Target, a KTSC domain-containing protein: MDRIRIKSNDLKSVGYDESMQTLEIEFHHGGVYQYFGVPKKIYDGLMKSVLSHGQYHTRYIKNRYRHEKSL

Starting nanobody, numbered sequentially along the chain: DVQLVESGGGLVQAGGSLRVSCAASGRTSDIFVMGWFRQAPGKEREFVAAISDLGGDTYYADSVKGRFTISRDSAKNTVYLQMNSLKPEDTAVYYCAASDRFVEPEYFSEEYVDYWGQGTQVTVSS

All structures and all gains or losses in binding described here come from computation, and none has been checked by experiment.

## Mutant 1

The nanobody takes asparagine in place of Thr28, leucine in place of Ser29, alanine in place of Phe32 and aspartate in place of Phe102. In CDR1, Thr28 grazes target Lys41, Ser29 forms a backbone hydrogen bond with that lysine, and Phe32 rests against target Lys41, Asp44 and Gly45. Phe102, in CDR3, lies against target Ser49, Leu51, Tyr56 and Tyr60 and pairs its backbone with those of target Lys48 and Val50.

The result is a large predicted loss, with no reliable bound pose. Removing both aromatic rings and putting a charge in a largely nonpolar site is probably costly. The starting design remains the template, the best design so far.

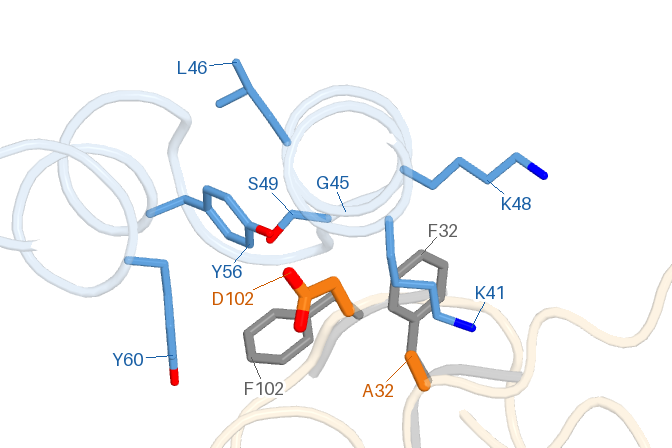
Aspartate in place of Phe102 and alanine in place of Phe32, overlaid on the template's pose near target Lys41, Tyr56 and Tyr60, with old side chains gray, new ones orange and target residues blue. Each close-up shows one of several predicted models, with close polar atoms joined by dashes; the text follows the consensus of the predictions, so the two can differ.

## Mutant 2

The edits are leucine in place of Phe32, alanine in place of Asp57, aspartate in place of Val103 and lysine in place of Glu104. Phe32 covers the surface around target Gly45, Asp57 in CDR2 brushes target Tyr60, and Val103 leans on target Val50. Glu104 contacts target Leu51, forms a salt bridge with target Arg59 and hydrogen-bonds to target Tyr60.

Predicted binding is much weaker, and no convincing complex emerges. Lys104 would face a like charge, while Asp103 would suit its nonpolar neighbor poorly.

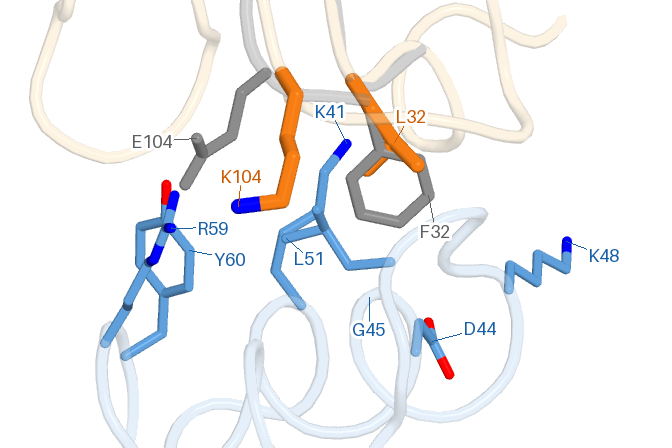
Lysine in place of Glu104 and leucine in place of Phe32, overlaid on the template's pose near target Lys41 and Arg59.

## Mutant 3

This mutant has glutamate in place of Ser29, tyrosine in place of Phe102 and threonine in place of Glu104. The old residues meet target Lys41, the site lined by target Tyr56 and Tyr60, and target Arg59, respectively.

It is predicted to bind far more weakly, and its placement is uncertain. Tyrosine adds only a hydroxyl, but a snug site may have neither room nor a partner for it.

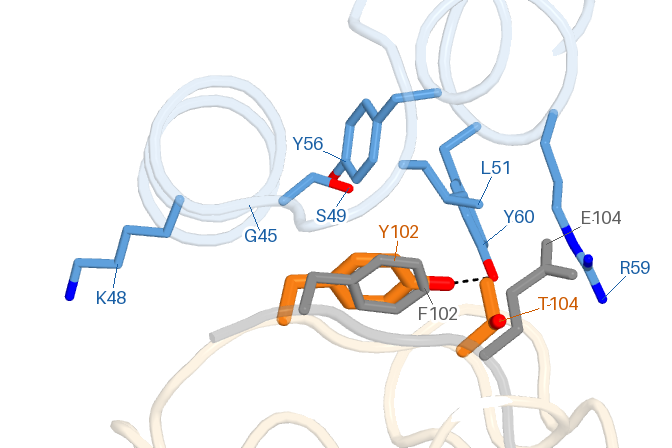
Tyrosine in place of Phe102 and threonine in place of Glu104, with target Tyr56, Arg59 and Tyr60.

## Mutant 4

CDR3 receives valine in place of Phe102, which sits against target Tyr56 and Tyr60, and isoleucine in place of Glu104, the salt-bridge partner of target Arg59.

The pair is predicted to weaken binding, and it yields no dependable pose. This template may be unable to spare both the ring's packing and the charge pair.

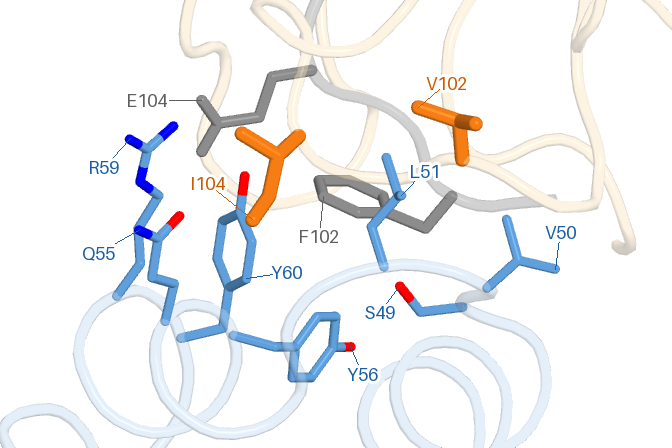
Valine in place of Phe102 and isoleucine in place of Glu104, with target Leu51, Tyr56, Arg59 and Tyr60.

## Mutant 5

Here the edits are lysine in place of Phe32, which lies beside target Lys41, and leucine in place of Phe102, which meets the target's Tyr56 and Tyr60.

A large predicted loss follows, without a credible docked structure. Lys32 could be repelled by the target's lysine, and leucine may fit differently from a flat ring.

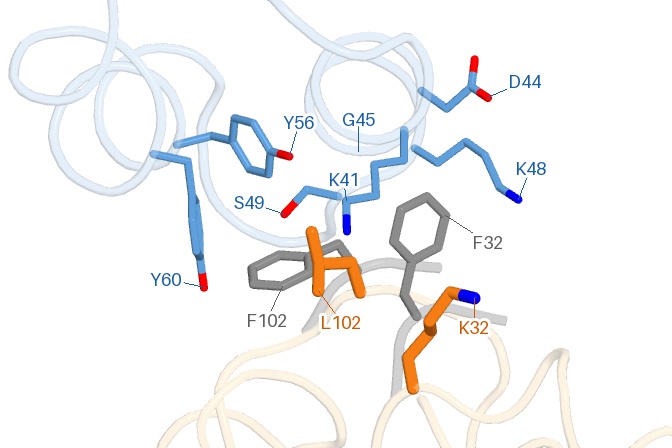
Leucine in place of Phe102 and lysine in place of Phe32, with target Lys41, Tyr56 and Tyr60.

## Mutant 6

CDR2 receives aspartate in place of Ser52, isoleucine in place of Gly55 and glutamate in place of Asp57. Ser52 and Gly55 have no persistent target contact, and Asp57 only skims target Tyr60.

This mutant is predicted to bind more tightly and becomes the template. Ile55 packs against target Tyr60 and Arg64, and the nanobody's Asp53 and Leu54 gain packing against target Lys41. Asp52 stays clear of the target, and Glu57 still only skims Tyr60. New nonpolar contact where glycine offered no side chain is a likely reason, though the edits are not tested separately.

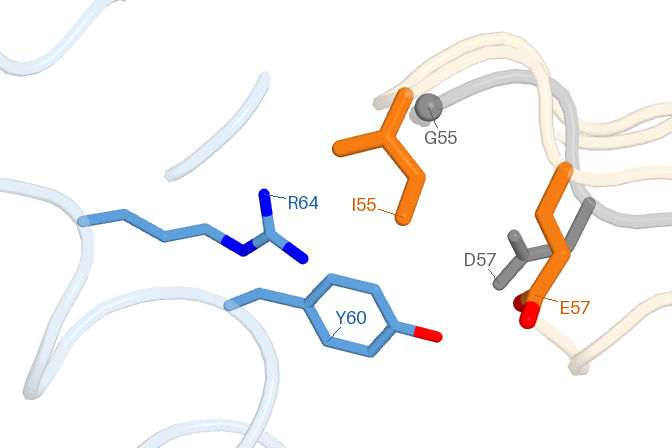
Isoleucine in place of Gly55 and glutamate in place of Asp57, with target Tyr60 and Arg64.

## Mutant 7

The edits are leucine in place of Ile31, tyrosine in place of Phe32 and leucine in place of Phe102. Ile31 makes a backbone hydrogen bond to target Lys41, Phe32's contacts now extend to target Lys48, and Phe102 keeps its site, with an added backbone hydrogen bond to target Ser49.

Predicted binding is far weaker, and the pose is unresolved. Each swap is chemically mild, suggesting that shape matters in at least one of these positions.

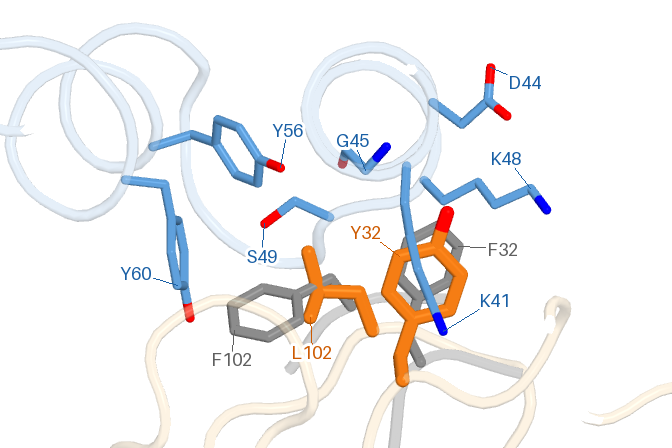
Leucine in place of Phe102 and tyrosine in place of Phe32, with target Lys41, Lys48, Tyr56 and Tyr60.

## Mutant 8

This mutant carries glutamate in place of Asp53, which packs against target Lys41 and forms a salt bridge with it, and aspartate in place of Tyr107, a CDR3 residue with no lasting target contact.

The outcome is a predicted gain, and both edits enter the template. Glu53 hardly reaches the lysine, and Asp107 makes no steady contact, so the contacts do not explain the gain.

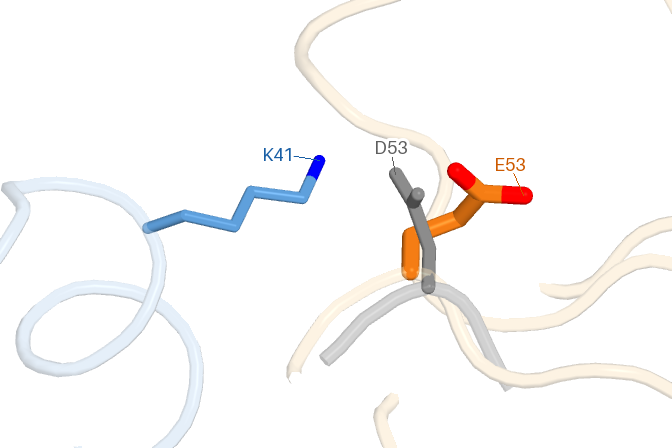
Glutamate in place of Asp53, with target Lys41.

## Mutant 9

The nanobody takes asparagine in place of Thr28, arginine in place of Ile55 and leucine in place of Glu104. Thr28 now has no steady contact, Ile55 lies against target Tyr60 and Arg64, and Glu104 touches target Leu51, Arg59 and Tyr60.

These edits are predicted to weaken binding. Asn28 grazes target Lys41. Arg55 keeps the packing but brings positive charge close to target Arg59 and Arg64. Leu104 touches target Leu51 and Arg59 without glutamate's salt bridge or hydrogen bond. Elsewhere, Leu54 loses contact with target Ile42, and Phe102 loses its hydrogen bond to target Ser49. Adding a positive charge while removing a negative one near these arginines is the likely problem.

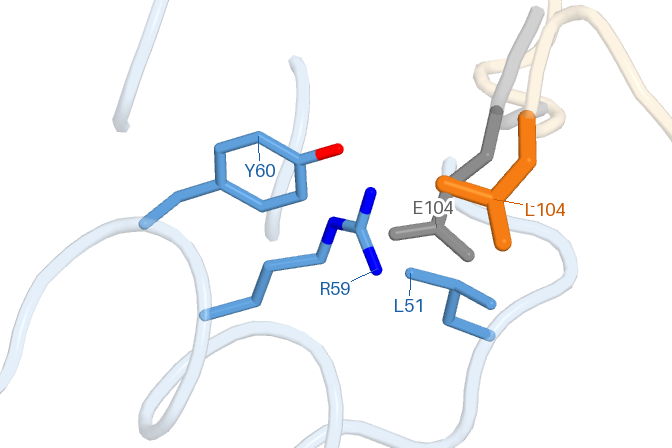
Leucine in place of Glu104, with target Leu51, Arg59 and Tyr60.

## Mutant 10

CDR3 receives glycine in place of Ser99, valine in place of Phe102, isoleucine in place of Glu104 and histidine in place of Tyr112. Ser99 has no regular target contact, Phe102 occupies the site by target Tyr56 and Tyr60, Glu104 pairs with target Arg59, and Tyr112 rests on target Val50.

Predicted binding is stronger, making this the new template. Val102 packs against target Gly45, Ser49, Tyr56 and Tyr60 and preserves the backbone pairing with target Lys48 and Val50. Ile104 lies against target Leu51 and Arg59, and the nanobody's Glu57 takes over the salt bridge to that arginine. Gly99 makes no steady contact, and His112 only brushes target Val50.

The same valine and isoleucine give a predicted loss in mutant 4, so context matters. Glu57, absent there, may free position 104 to be nonpolar, although the other differences could also contribute.

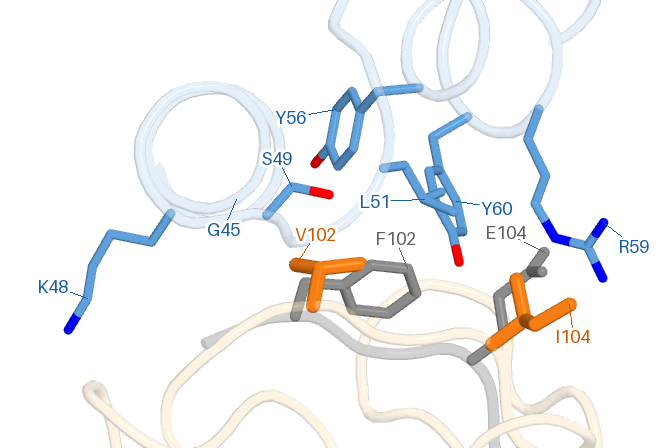
Valine in place of Phe102 and isoleucine in place of Glu104, with target Gly45, Leu51, Tyr56, Arg59 and Tyr60.

## Mutant 11

The edits are threonine in place of Ile31, glutamine in place of Glu57 and glutamate in place of Val102. Ile31 hydrogen-bonds through its backbone to target Lys41, Glu57 pairs with target Arg59, and Val102 sits between target Gly45 and Tyr56.

The mutant is predicted to bind much more weakly and has no trustworthy pose. Glutamine cannot form the salt bridge, and Glu102 would probably pay a penalty for burying its charge.

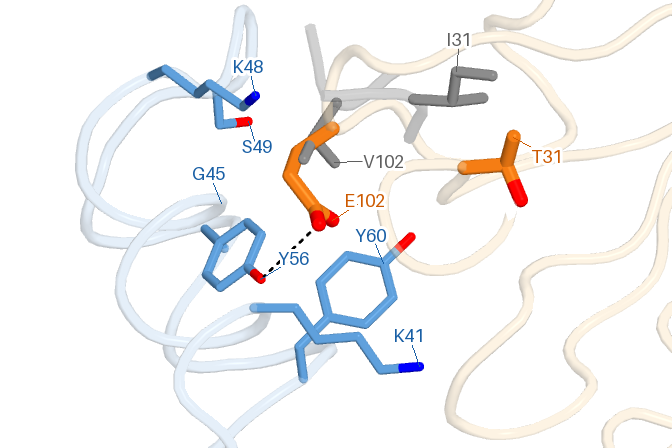
Glutamate in place of Val102 and threonine in place of Ile31, with target Lys41, Gly45, Tyr56 and Tyr60.

## Mutant 12

This mutant has leucine in place of Glu57, the partner of target Arg59, and leucine in place of Val102, which packs by target Gly45 and Tyr56.

The predicted loss is large, and no clear binding mode appears. The missing salt bridge could be responsible, as could leucine's shape at 102, a feature shared with mutants 5 and 7.

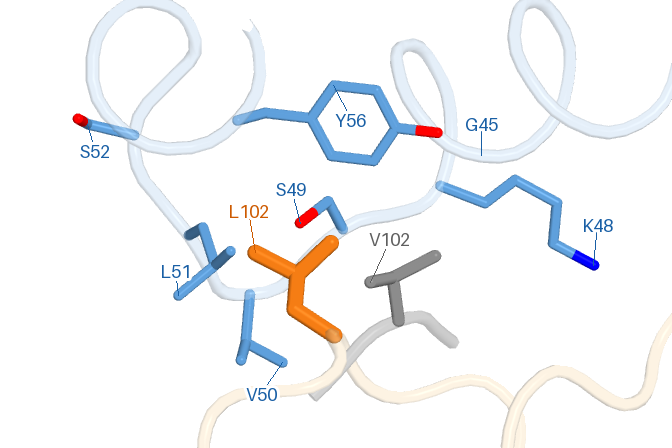
Leucine in place of Val102, overlaid on the template's pose near target Gly45, Ser49 and Tyr56.

## Mutant 13

The nanobody takes leucine in place of Ile31, tyrosine in place of Leu54, serine in place of Ile55 and isoleucine in place of Val102. Ile31 bonds to target Lys41, and Leu54 nestles among target Lys41, Ile42, Tyr56 and Tyr60. Ile55 covers target Tyr60 and Arg64, and Val102 adjoins target Gly45.

Together they are predicted to weaken binding greatly, leaving the pose in doubt. Tyrosine may crowd the site at 54, while serine offers little of Ile55's nonpolar surface.

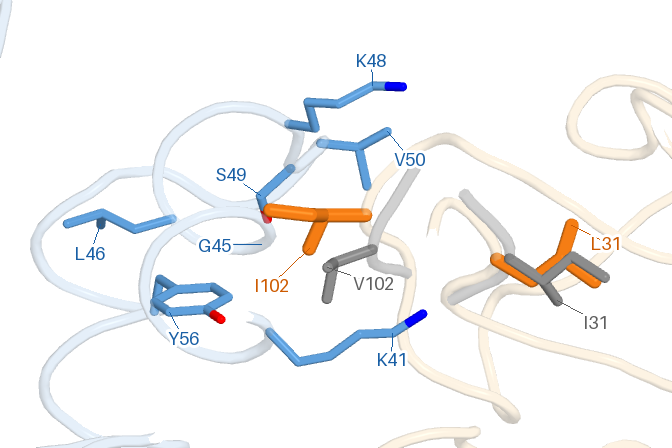
Isoleucine in place of Val102 and leucine in place of Ile31, overlaid on the template's pose near target Lys41, Gly45 and Tyr56.

## Mutant 14

Here the edits are glutamate in place of Asp30, tyrosine in place of Ile31, tryptophan in place of Asp100 and serine in place of Val102. Asp30 has no stable target contact, Ile31 and Asp100 make backbone hydrogen bonds to target Lys41 and Lys48, respectively, and Val102 touches target Tyr56 and Tyr60.

Predicted binding is much weaker, with no reliable complex. Bulky rings may displace the loop backbones, and serine would supply less packing than valine.

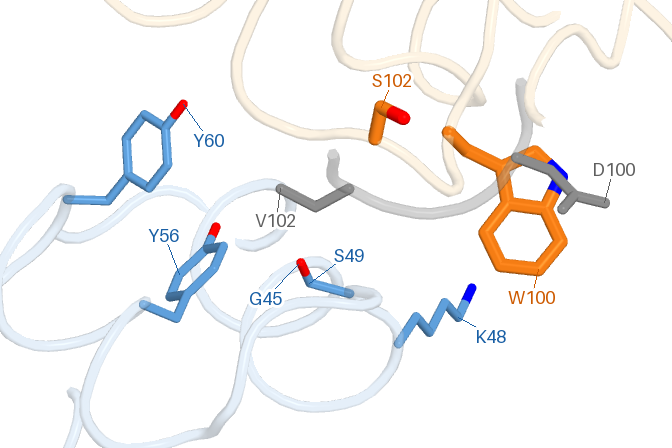
Serine in place of Val102 and tryptophan in place of Asp100, with target Lys48, Tyr56 and Tyr60.

## Mutant 15

This mutant carries glutamate in place of Ile31, whose backbone bonds to target Lys41, and arginine in place of Val103, which leans on target Val50.

It shows a large predicted loss and cannot be docked with confidence. Both edits exchange a nonpolar side chain for a charged one. Together with mutant 2, this suggests that position 103 may tolerate neither charge.

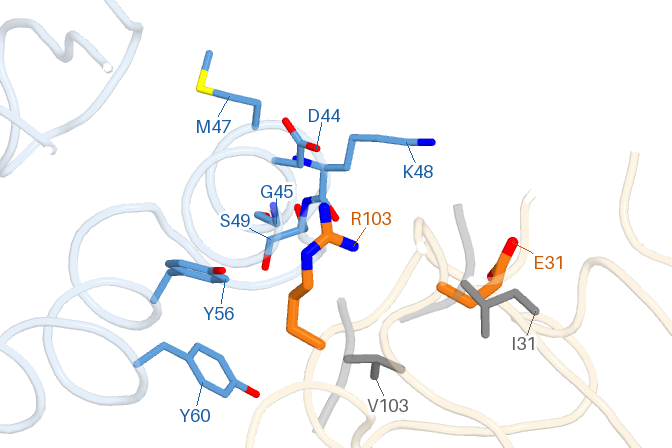
Arginine in place of Val103 and glutamate in place of Ile31, overlaid on the template's pose near target Asp44, Lys48 and Tyr56.

## Mutant 16

The edits are phenylalanine in place of Ile55, which packs against target Tyr60 and Arg64, and proline in place of Val102, whose backbone pairs with target Lys48 and Val50.

The mutant is predicted to bind far more weakly, with no settled pose. Proline lacks an amide hydrogen and restricts the backbone, so it probably disrupts that pairing. Phenylalanine's contribution is unknown.

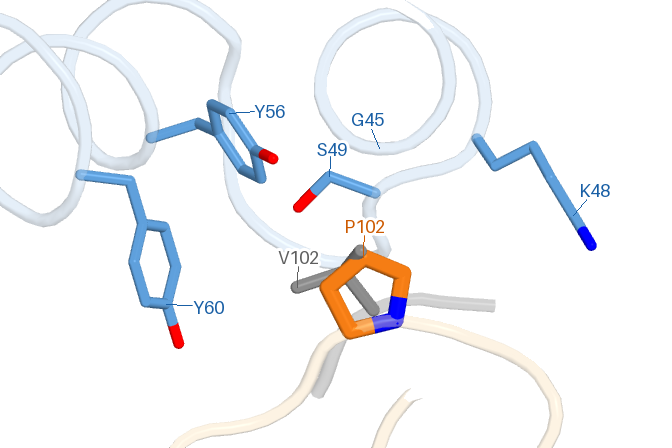
Proline in place of Val102, with target Lys48, Ser49, Tyr56 and Tyr60.

## What the target favors

The best design is mutant 10, which also carries the edits of mutants 6 and 8. It is predicted to bind much more tightly than the starting nanobody, and its modelled interface is moderately confident.

Final sequence: DVQLVESGGGLVQAGGSLRVSCAASGRTSDIFVMGWFRQAPGKEREFVAAIDELIGETYYADSVKGRFTISRDSAKNTVYLQMNSLKPEDTAVYYCAAGDRVVIPEDFSEEHVDYWGQGTQVTVSS

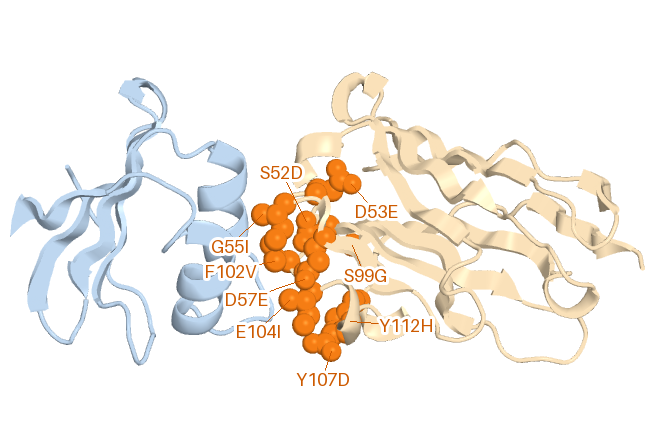
The final complex, with the target pale blue, the nanobody pale orange and side chains that differ from the start as orange spheres.

The predictions favor a CDR3 that pairs its backbone with target Lys48 and Val50. Position 102 suits phenylalanine or, in the final context, valine. Around it, Asp100 hydrogen-bonds to target Lys48, Arg101 and Val103 cover target Val50, and nonpolar Ile104 meets target Leu51 and Arg59.

In CDR2, they favor aliphatic side chains at 54 and 55 against target Tyr56, Tyr60 and Arg64, with glutamate at 57 for target Arg59. Every template offers that arginine an acidic partner, from either 104 or 57. In CDR1, they favor keeping aromatic Phe32 over target Gly45, along with the backbone hydrogen bonds from Ser29 and Ile31 to target Lys41.

Since every mutant combines edits, the warnings are inferences. The predictions argue against positive charge near target Arg59 and Arg64, charged residues at 102 or 103, and polar residues or proline at 102. Even leucine or isoleucine at 102, and any replacement of Ile31 or Phe32, appear only in mutants with large predicted losses.